# Fitting a minibinder to a DUF7793 domain

How does a small protein cover an oily helix that has polar groups among its hydrocarbon side chains and positive charges around its edge? That is the problem posed by this site on a DUF7793 domain-containing protein from Aureispira. Burying nonpolar surface is generally favorable, but polar groups that lose their water need new partners.

Target sequence: MNIDYHTKEFTYTLRPNDIIEIKTHKNFDGNFKLEEVEENLRILDTLINCKPRCLILYFPDKYVNKNILKKYSSPPEHVVARAFLTQSFASKLIGNLYLTLINRFVKDEVPSKIFSKENEAVQWLETELSKKKKTL

Starting binder, 75 residues: NPVELTPEQKREARKALREFVDSYDTDDFLEFADYFAEDFARKVREHPEDFSPEDRAMLEFAVDYFARAKAELQQ

A model of the two together, with the target as the first chain:
Amino acid sequence: MNIDYHTKEFTYTLRPNDIIEIKTHKNFDGNFKLEEVEENLRILDTLINCKPRCLILYFPDKYVNKNILKKYSSPPEHVVARAFLTQSFASKLIGNLYLTLINRFVKDEVPSKIFSKENEAVQWLETELSKKKKTL
Amino acid sequence: NPVELTPEQKREARKALREFVDSYDTDDFLEFADYFAEDFARKVREHPEDFSPEDRAMLEFAVDYFARAKAELQQ
């Protein structure tokens, strides 16, 4: 059974397989706000609930301001891996720019990859989660 | 075989890259442009299986775009 939470900017869905989906709302105008960061991170931490989780983030087709991206670059505690899903050519390019910026802001952090297909992302995340559970 | 971006893909890429560059002051952009090119070259060398021919064409286009933008700023 999925568990859904909403902030002003995102819908979060906790799946049974410990994957948290993060999507912008359909009516999102592409302008993320710095003042929303704290609440967005608090809701995500609530869903993580101190357990190993993986993230799937669905990217919009627009660039996110680097100051906002910097605030989100460090993964929350207990996140094992992050998949960035891109639906278009433009969002794939933007996603690669994001990963480059993330690599500049954080050192040797949680594995992060870009995927065009959800089933491939889920398979990779389940593999990463399995690896982490083995080392516990 | 090499993959070339379509004219529509190039237009989309230029728009996204222009918006990205516009979000930086000049010094931050110059540093990022160099880092992006080096990071891409390293990733292709170490993990070629992570990049489709289309992915490579897209990222090479971005490297070239940033190189041209950098050259214009330094004139």
């Amino acid at each position: 059974m999925n568990i859904d939470y909403h902030t002003k900017e995102f819908t979060y869905t906790l799946r049974p397989n410990d994957i948290i989906e993060i999507k912008t709302h359909k009516n999102f105008d592409g302008n993320f706000k710095l003042e929303e960061v704290e609440e967005n991170l608090r809701i995500l931490d609530t869903l993580i609930n101190c357990k190993p989780r993986c993230l799937i983030l669905y990217f919009p087709d627009k660039y996110v301001n680097k100051n906002i991206l910097k605030k989100y670059s460090s993964p929350p505690e207990h996140v094992v891996a992050r998949a960035f899903l891109t639906q278009s050519f433009a969002s794939k390019l933007i996603g690669n720019l994001y990963l480059t910026l993330i690599n500049r802001f954080v050192k040797d952090e949680v594995p992060s990859k870009i995927f065009s297909k959800e089933n491939e992302a889920v398979q990779w995340l389940e593999t990463e989660l399995s690896k982490k559970k083995k080392t516990l | 075989n090499p993959v070339e971006l379509t004219p529509e893909q190039k237009r989309e890429a230029r728009k996204a890259l222009r918006e990205f560059v516009d979000s930086y002051d000049t010094d931050d952009f110059l540093e990022f442009a160099d880092y992006f090119a080096e990071d891409f070259a390293r990733k292709v060398r170490e993990h070629p299986e992570d990049f489709s021919p289309e992915d490579r064409a897209m990222l090479e286009f971005a490297v070239d775009y940033f190189a041209r933008a950098k050259a214009e700023l330094q004139q």

Every structure and binding outcome here is computed, not measured.

The target helix presents nonpolar F89, L93, L97 and L101 alongside polar N96, T100 and N103, with Y63, K66, K92, R104 and K113 nearby. The binder meets it with three helices. Each variant makes several swaps in the parent, meaning the best binder so far, and replaces it only if predicted to bind better.

## 1. D50W+M58W

Binder loop residue D50 forms a salt bridge with target K113, while M58, in helix 3, lies against target F89, K92 and L93. Should tryptophan at both positions bind worse than the parent?

Result: Yes, it is predicted to bind far worse. The variant finds no reliable placement on the target. Tryptophan cannot form the salt bridge and may be too bulky to replace a flexible methionine.

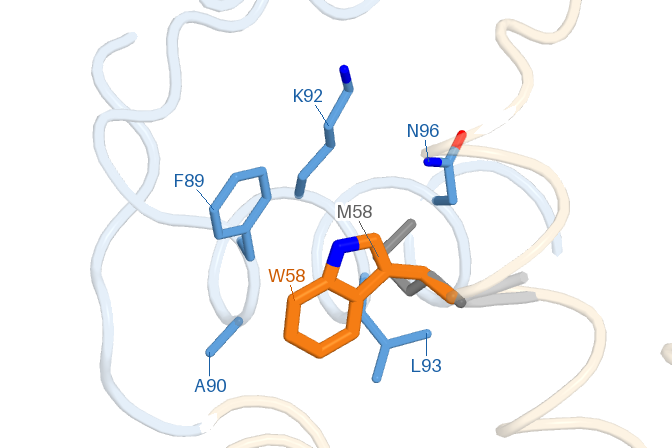
Binder swap M58W, with the old side chain in gray, the new one in orange, and target F89, K92 and L93 among the residues in blue. The close-ups each come from a single predicted structure, whose polar contacts are dashed; some don't hold up in repeat predictions, and the text doesn't count them.

## 2. F32L+L59F+A62R

F32, in binder helix 2, rests on target T100 and L101. In helix 3, L59 meets target N96 and A62 grazes target L93. Could these swaps boost affinity?

Result: No, they are predicted to reduce it. F59 adds contact with target L93, and binder R62 hydrogen bonds to target N96 and the L93 backbone, but L32 loses T100. The gains may not repay the loss of the ring at position 32.

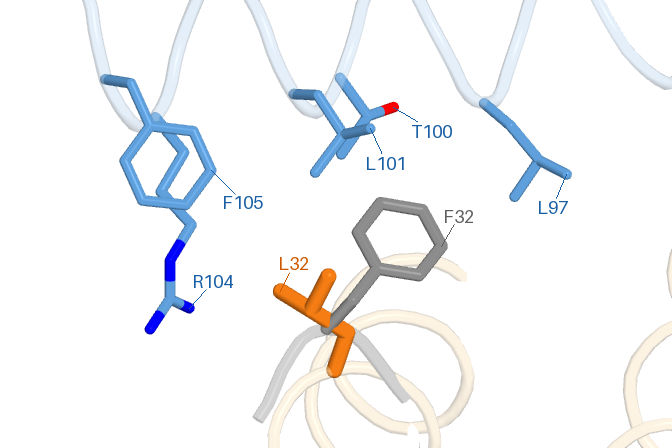
F32L beside target L97, T100 and L101.

## 3. Q9L+L17V+E54D

In binder helix 1, Q9 touches target F89 and L17 touches target L93. E54, in helix 3, only brushes F89. Where does this variant stand relative to the parent?

Result: Far behind in predicted binding. No dependable complex emerges, so contacts cannot explain the loss. One possibility is that valine, shorter and less suited to helices than leucine, covers L93 poorly.

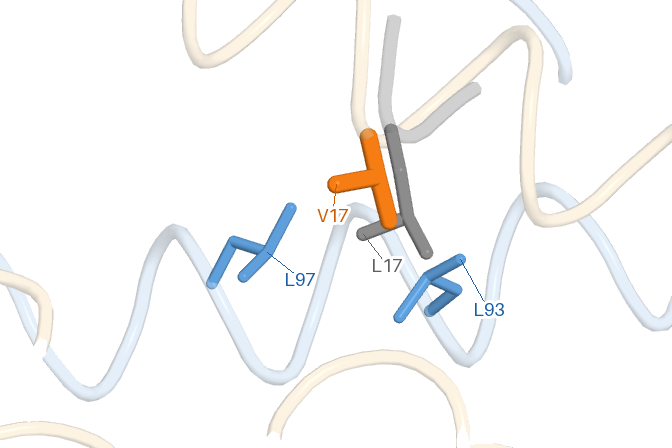
L17V facing target L93 and L97.

## 4. F32L+D55E

Binder F32 covers target T100 and L101, and D55, in helix 3, pairs with the charge of target K92. Is this variant predicted to improve on the parent?

Result: No, it is a step backward. L32 again keeps only L101, and E55 hardly meets K92. Both variants with leucine at position 32 lose ground, suggesting that it is too small for this patch.

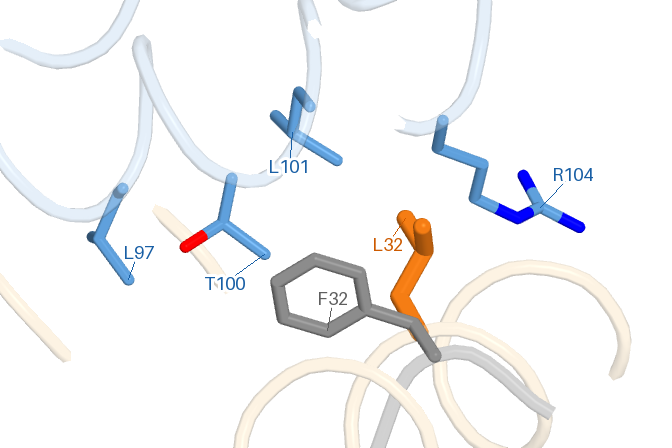
F32L near target T100, L101 and R104.

## 5. P2E+F36M+D55E

Binder P2, in the opening loop, has no lasting target contact. F36, in helix 2, sits on target L97 and T100, and D55 pairs with target K92. Does binding rise after these swaps?

Result: No, predicted binding falls steeply. The placement is too uncertain to read contacts from. A flexible methionine may be a poor substitute for a broad, rigid ring in the middle of the interface.

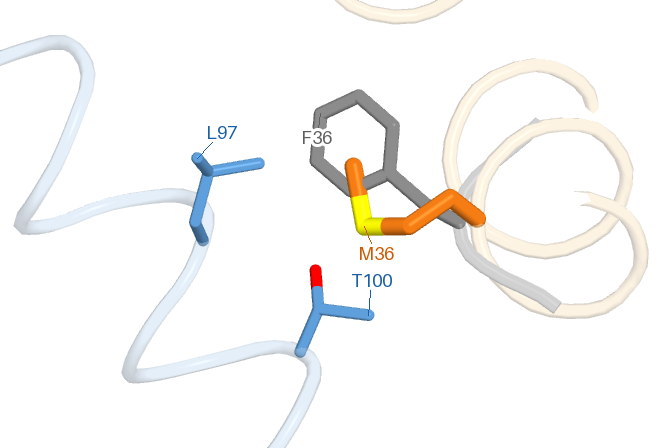
F36M opposite target L97 and T100.

## 6. E31Y+F36Y+M58W

In binder helix 2, E31 forms a salt bridge with target R104, and F36 covers target L97 and T100. Binder M58 lies on target F89, K92 and L93. Should this variant bind worse than the parent?

Result: Yes, much worse by prediction, with no convincing bound arrangement. Removing a charge pair while enlarging two packed side chains plausibly spoils the fit.

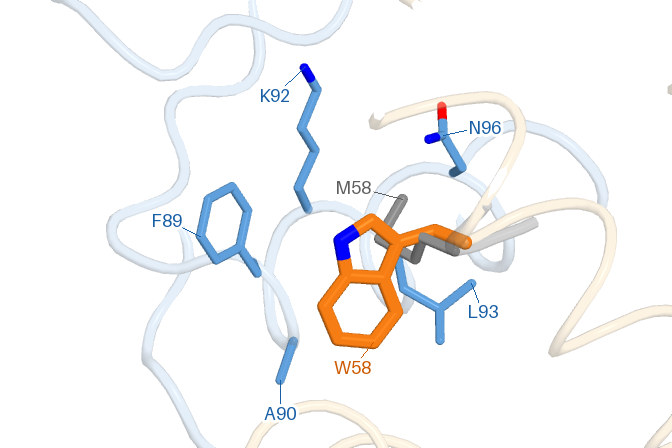
M58W among target F89, K92, L93 and N96.

## 7. E12Q+F32Y

E12, in binder helix 1, skims target F89 and A90, while F32 rests on target T100 and L101. Could this pair of swaps strengthen binding?

Result: Yes, stronger binding is predicted, and this variant becomes the parent. Q12 settles against F89. Y32 keeps the old ring's contacts, reaches target R104 and hydrogen bonds to the backbone of target L97. Nearby, binder Y35 gains target N103, and binder D39 hydrogen bonds to T100. Tyrosine probably suits this mixed surface by offering both a ring and a hydroxyl, though its effect cannot be separated from that of E12Q.

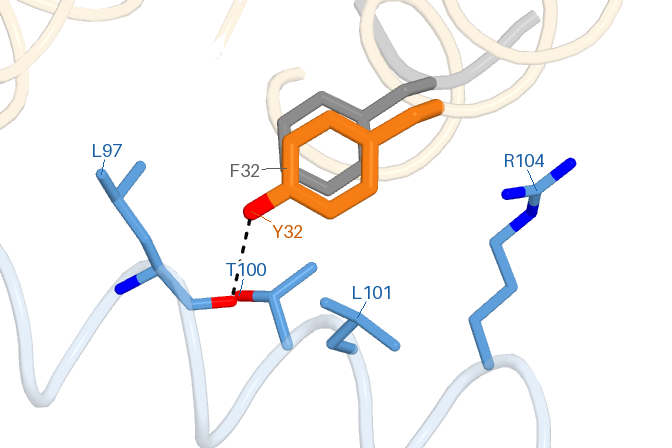
F32Y with target L97, T100, L101 and R104.

## 8. L5F+F20E

Binder loop residue L5 touches target F89, and F20, in helix 1, spans target Y63 and L97. How does this variant place against the parent?

Result: It is predicted to trail far behind. F5 holds F89, but E20 loses Y63. Binder Q12 also leaves F89, Y32 leaves target L101, and D39 loses its hydrogen bond to target T100. A carboxylate against nonpolar L97 is probably costly.

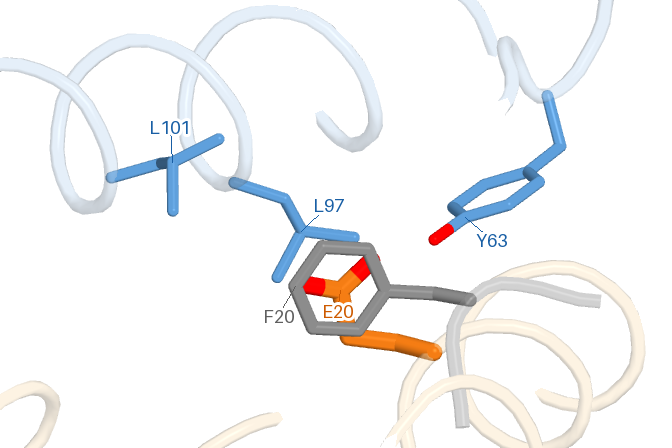
F20E beside target Y63, L97 and L101.

## 9. L17H+Y32R

Binder L17 contacts target L93 and L97. Binder Y32 hydrogen bonds to the L97 backbone and covers target T100, L101 and R104. Does binding increase with these swaps?

Result: No, computed binding drops sharply, and no trustworthy complex forms. Histidine brings polarity to a leucine patch, and arginine brings positive charge near R104. Either could be responsible.

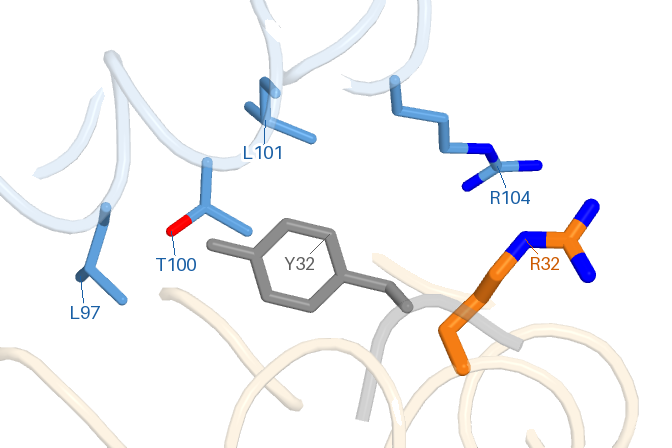
Y32R near target L97, T100, L101 and R104.

## 10. S23Y+M58D+L59T

S23, in binder helix 1, touches target Y63. M58 covers target F89, K92 and L93, and L59 meets target N96. Is an improvement on the parent expected?

Result: No, the prediction is a large step backward, with the binder's position unresolved. Short polar residues at 58 and 59 likely strip helix 3 of useful nonpolar surface.

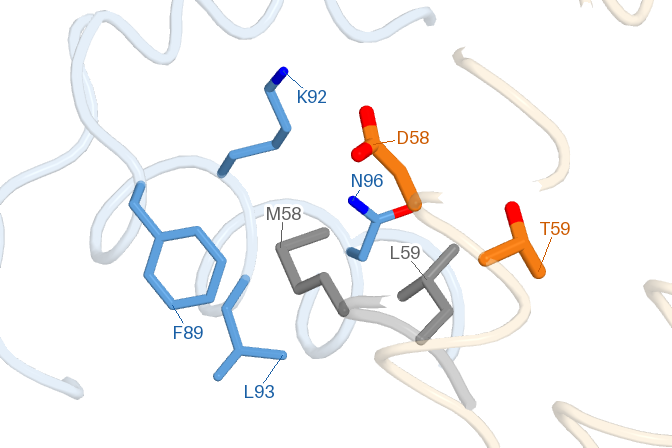
M58D+L59T, with the variant laid onto the parent's pose, beside target F89, K92, L93 and N96.

## 11. Y24W+Y35W+D55Y

Binder loop residue Y24 leans on target K66. Y35, in helix 2, covers target T100, N103 and R104, and D55 pairs with target K92. Should these larger side chains bind worse?

Result: Yes, modelled binding is worse. W24 adds target L101 and F105, and Y55 trades the salt bridge for packing and a hydrogen bond to target N96. However, W35 loses N103, binder Q12 and A13 leave target F89, and the bond from binder D39 to T100 disappears. Extra bulk may shift the binder, so that local gains cost contacts elsewhere.

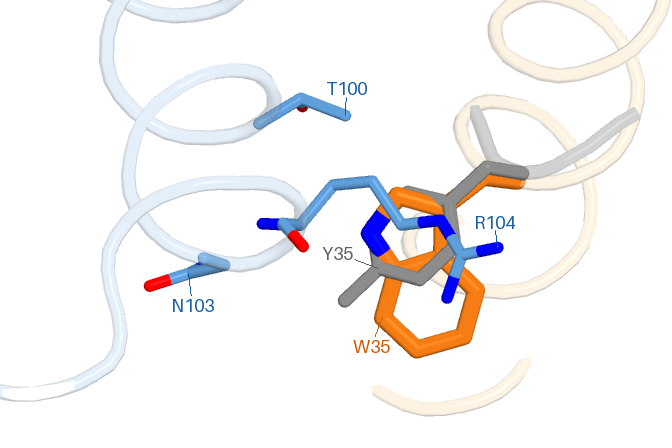
Y35W against target T100, N103 and R104.

## 12. Y24F+R56I+E60D

Binder Y24 lies against target K66, while R56 and E60, in helix 3, have no persistent target contact. Could these swaps raise affinity?

Result: Yes, predicted affinity rises, and all three are carried forward. F24 keeps K66, which binder F20 now touches too, while I56 and D60 stay out of the interface. The contacts explain little here. Losing the hydroxyl may improve packing along the lysine, or the other swaps may act through the binder's own fold.

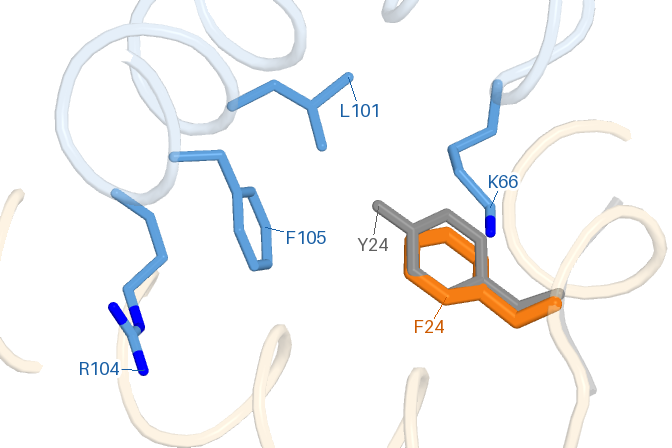
Y24F near target K66, L101, R104 and F105.

## 13. Q9F+D55E

Binder Q9 touches target F89, and D55 both packs and pairs charges with target K92. Where does this variant stand against the parent?

Result: Far behind, according to the prediction. Both new residues keep those contacts, including the salt bridge, while binder D39 loses its hydrogen bond to target T100. So small a visible change does not readily account for so large a loss.

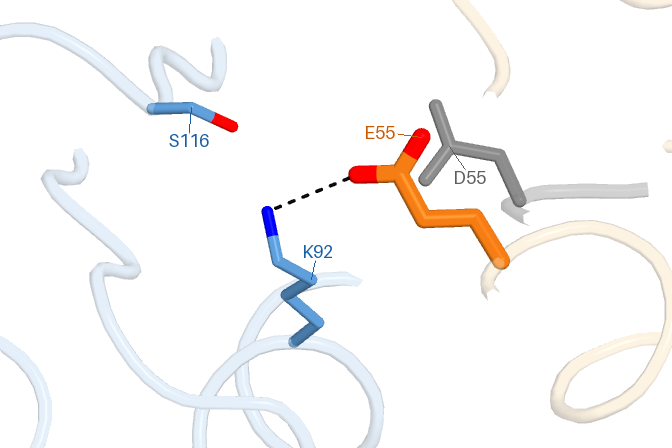
D55E beside target K92 and S116.

## 14. Y35D+K43W

Binder Y35 covers target T100, N103 and R104 and hydrogen bonds to the N103 backbone. K43, further along helix 2, grazes target L99, T100 and N103. Is this variant predicted to be an improvement?

Result: No, it is a major setback. D35 retains only R104, and W43 merely brushes N103. Binder helix 1 also rearranges its contacts, gaining some and losing others. Aspartate seems unable to replace the ring's coverage, even beside a positive charge.

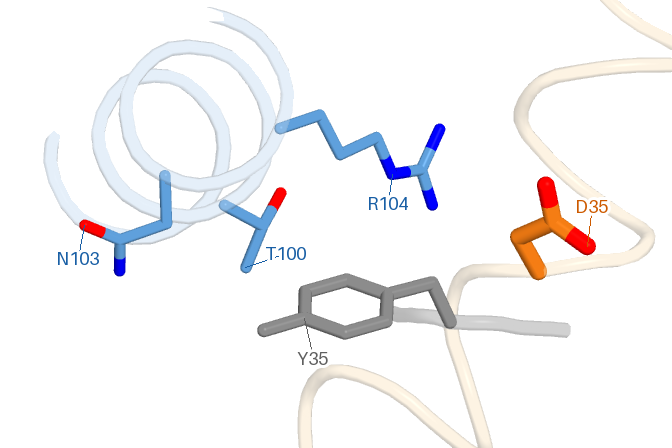
Y35D facing target T100, N103 and R104.

## 15. A16Y+M58Y

A16, in binder helix 1, just reaches target Y63 and L93, while M58 lies across target F89, K92 and L93. Does binding rise with tyrosine at both positions?

Result: No, it is predicted to fall a long way. Y16 contacts target K62, Y63, L93, I94 and L97, but Y58 keeps only F89, and binder D28 loses its salt bridge to target K66. A poor fit at 58 could mask a benefit at 16, or both rings could be too large.

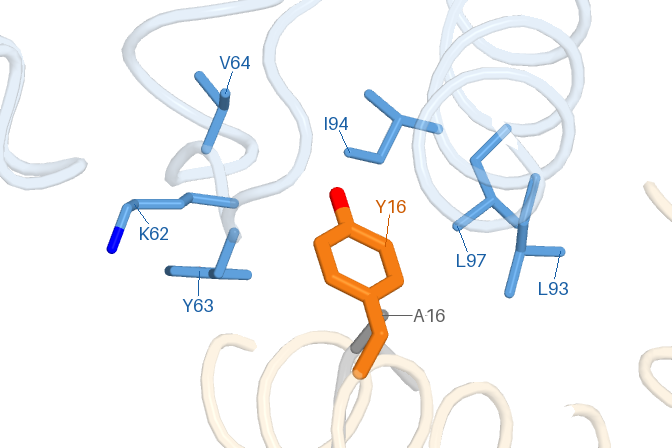
A16Y among target K62, Y63, L93, I94 and L97.

## 16. F20L+Y32F+D64A

Binder F20 touches target Y63, K66, L97 and L101. Y32 covers target T100 and L101 and hydrogen bonds to the L97 backbone. Binder D64, in helix 3, makes no regular contact. Should this variant bind more weakly than the parent?

Result: Yes, it is expected to bind far more weakly. L20 loses K66 and L101, F32 keeps its packing without the hydrogen bond, and binder A13 leaves target F89. Both the ring at 20 and the hydroxyl at 32 may matter.

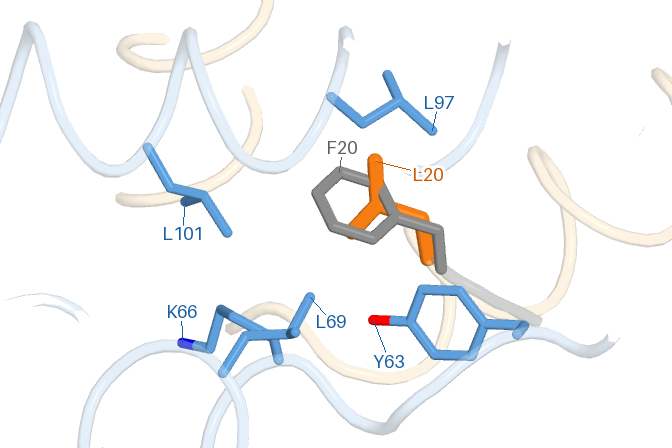
F20L with target Y63, K66, L97 and L101.

## 17. L5M+E31I+Y35Q

Binder L5 touches target F89, and E31 pairs with target R104. Y35 lies over target T100, N103 and R104, bonding to the N103 backbone. Could these swaps boost binding?

Result: No, they reduce computed binding. M5 keeps F89, but I31 scarcely reaches R104, and Q35 holds R104 alone. Binder D28 picks up a salt bridge to R104, which perhaps offsets part of the loss.

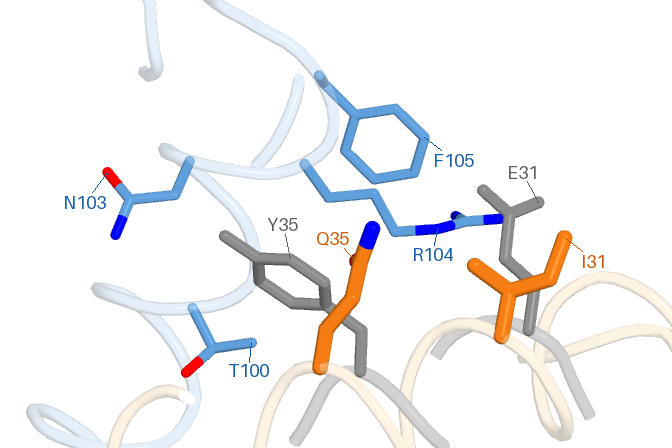
Y35Q+E31I near target T100, N103, R104 and F105.

## 18. Q9S+F24Q+K43N

Binder Q9 meets target F89, F24 leans on target K66, and K43 skims target L99, T100 and N103. Where does this variant rank relative to the parent?

Result: Far behind in modelled binding. S9 still touches F89, but Q24 only grazes K66, and N43 has no stable contact. Binder F20 loses K66, Y35 its packing with N103, and D39 its bond to T100. The ring at 24 may help seat its neighbors.

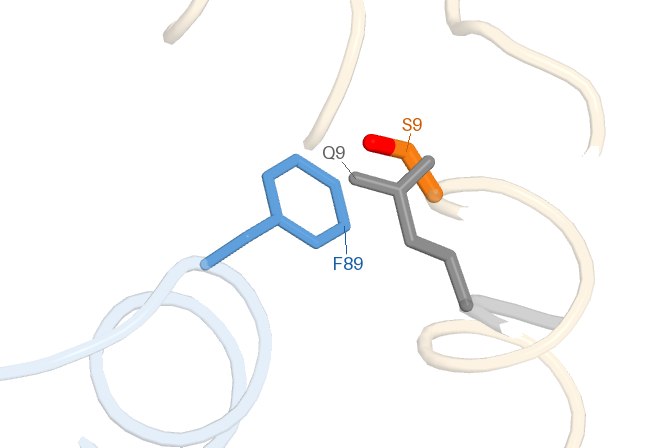
Q9S next to target F89.

## 19. A16I+F51Y

Binder A16 lightly touches target Y63 and L93, and loop residue F51 has no consistent target contact. Is this variant predicted to improve on the parent?

Result: Yes, it is an improvement, and both swaps are kept. I16 nestles against target A90, L93 and I94, while Y51 brushes target N96. Binder D39 gains packing with target N103, although D28 loses its salt bridge to target K66. Isoleucine probably fills nonpolar space that alanine leaves empty, but F51Y may contribute.

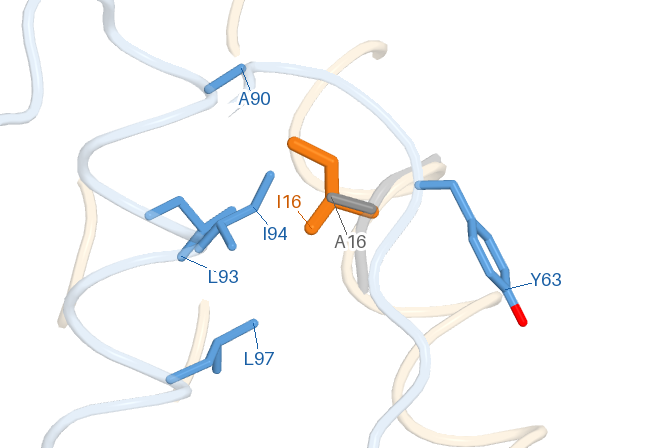
A16I among target Y63, A90, L93, I94 and L97.

## What this target wants from a binder

The best design is variant 19, which carries E12Q+A16I+Y24F+F32Y+F51Y+R56I+E60D. It is predicted to bind far better than the starting binder, with a confidently modelled interface.

Final sequence: NPVELTPEQKRQARKILREFVDSFDTDDFLEYADYFAEDFARKVREHPEDYSPEDIAMLDFAVDYFARAKAELQQ

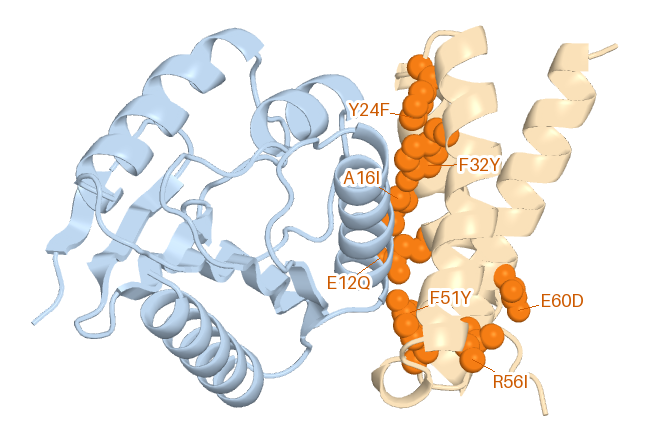
The final complex, with the target in pale blue, the binder in pale orange, and side chains that differ from the start as orange spheres.

Because no swap is tested alone, preferences at single positions remain inferences. The predictions favor close nonpolar cover of the target stripe from F89 to L101, supplied by aliphatic I16 and L17, aromatic F20 and F36, and flexible M58 on the binder. Binder L5, Q9, Q12 and A13 surround target F89, and a phenylalanine at 24 lies along target K66.

Where the target turns polar, the predictions favor tyrosines at binder positions 32 and 35, which pack while hydrogen bonding to its backbone, supported by D39 bonding to target T100 and N103. At the rim, acidic binder residues E31, D50 and D55 meet target R104, K113 and K92, respectively.

The predictions argue against placing charge on the nonpolar stripe, shrinking the rings at binder positions 20, 24, 32 or 35, and replacing M58 with an aromatic or acidic residue. Every variant that alters Q9, L17, F36 or D55 also fares worse. They favor modest changes that fill a gap or add a hydrogen bond while preserving the surrounding packing.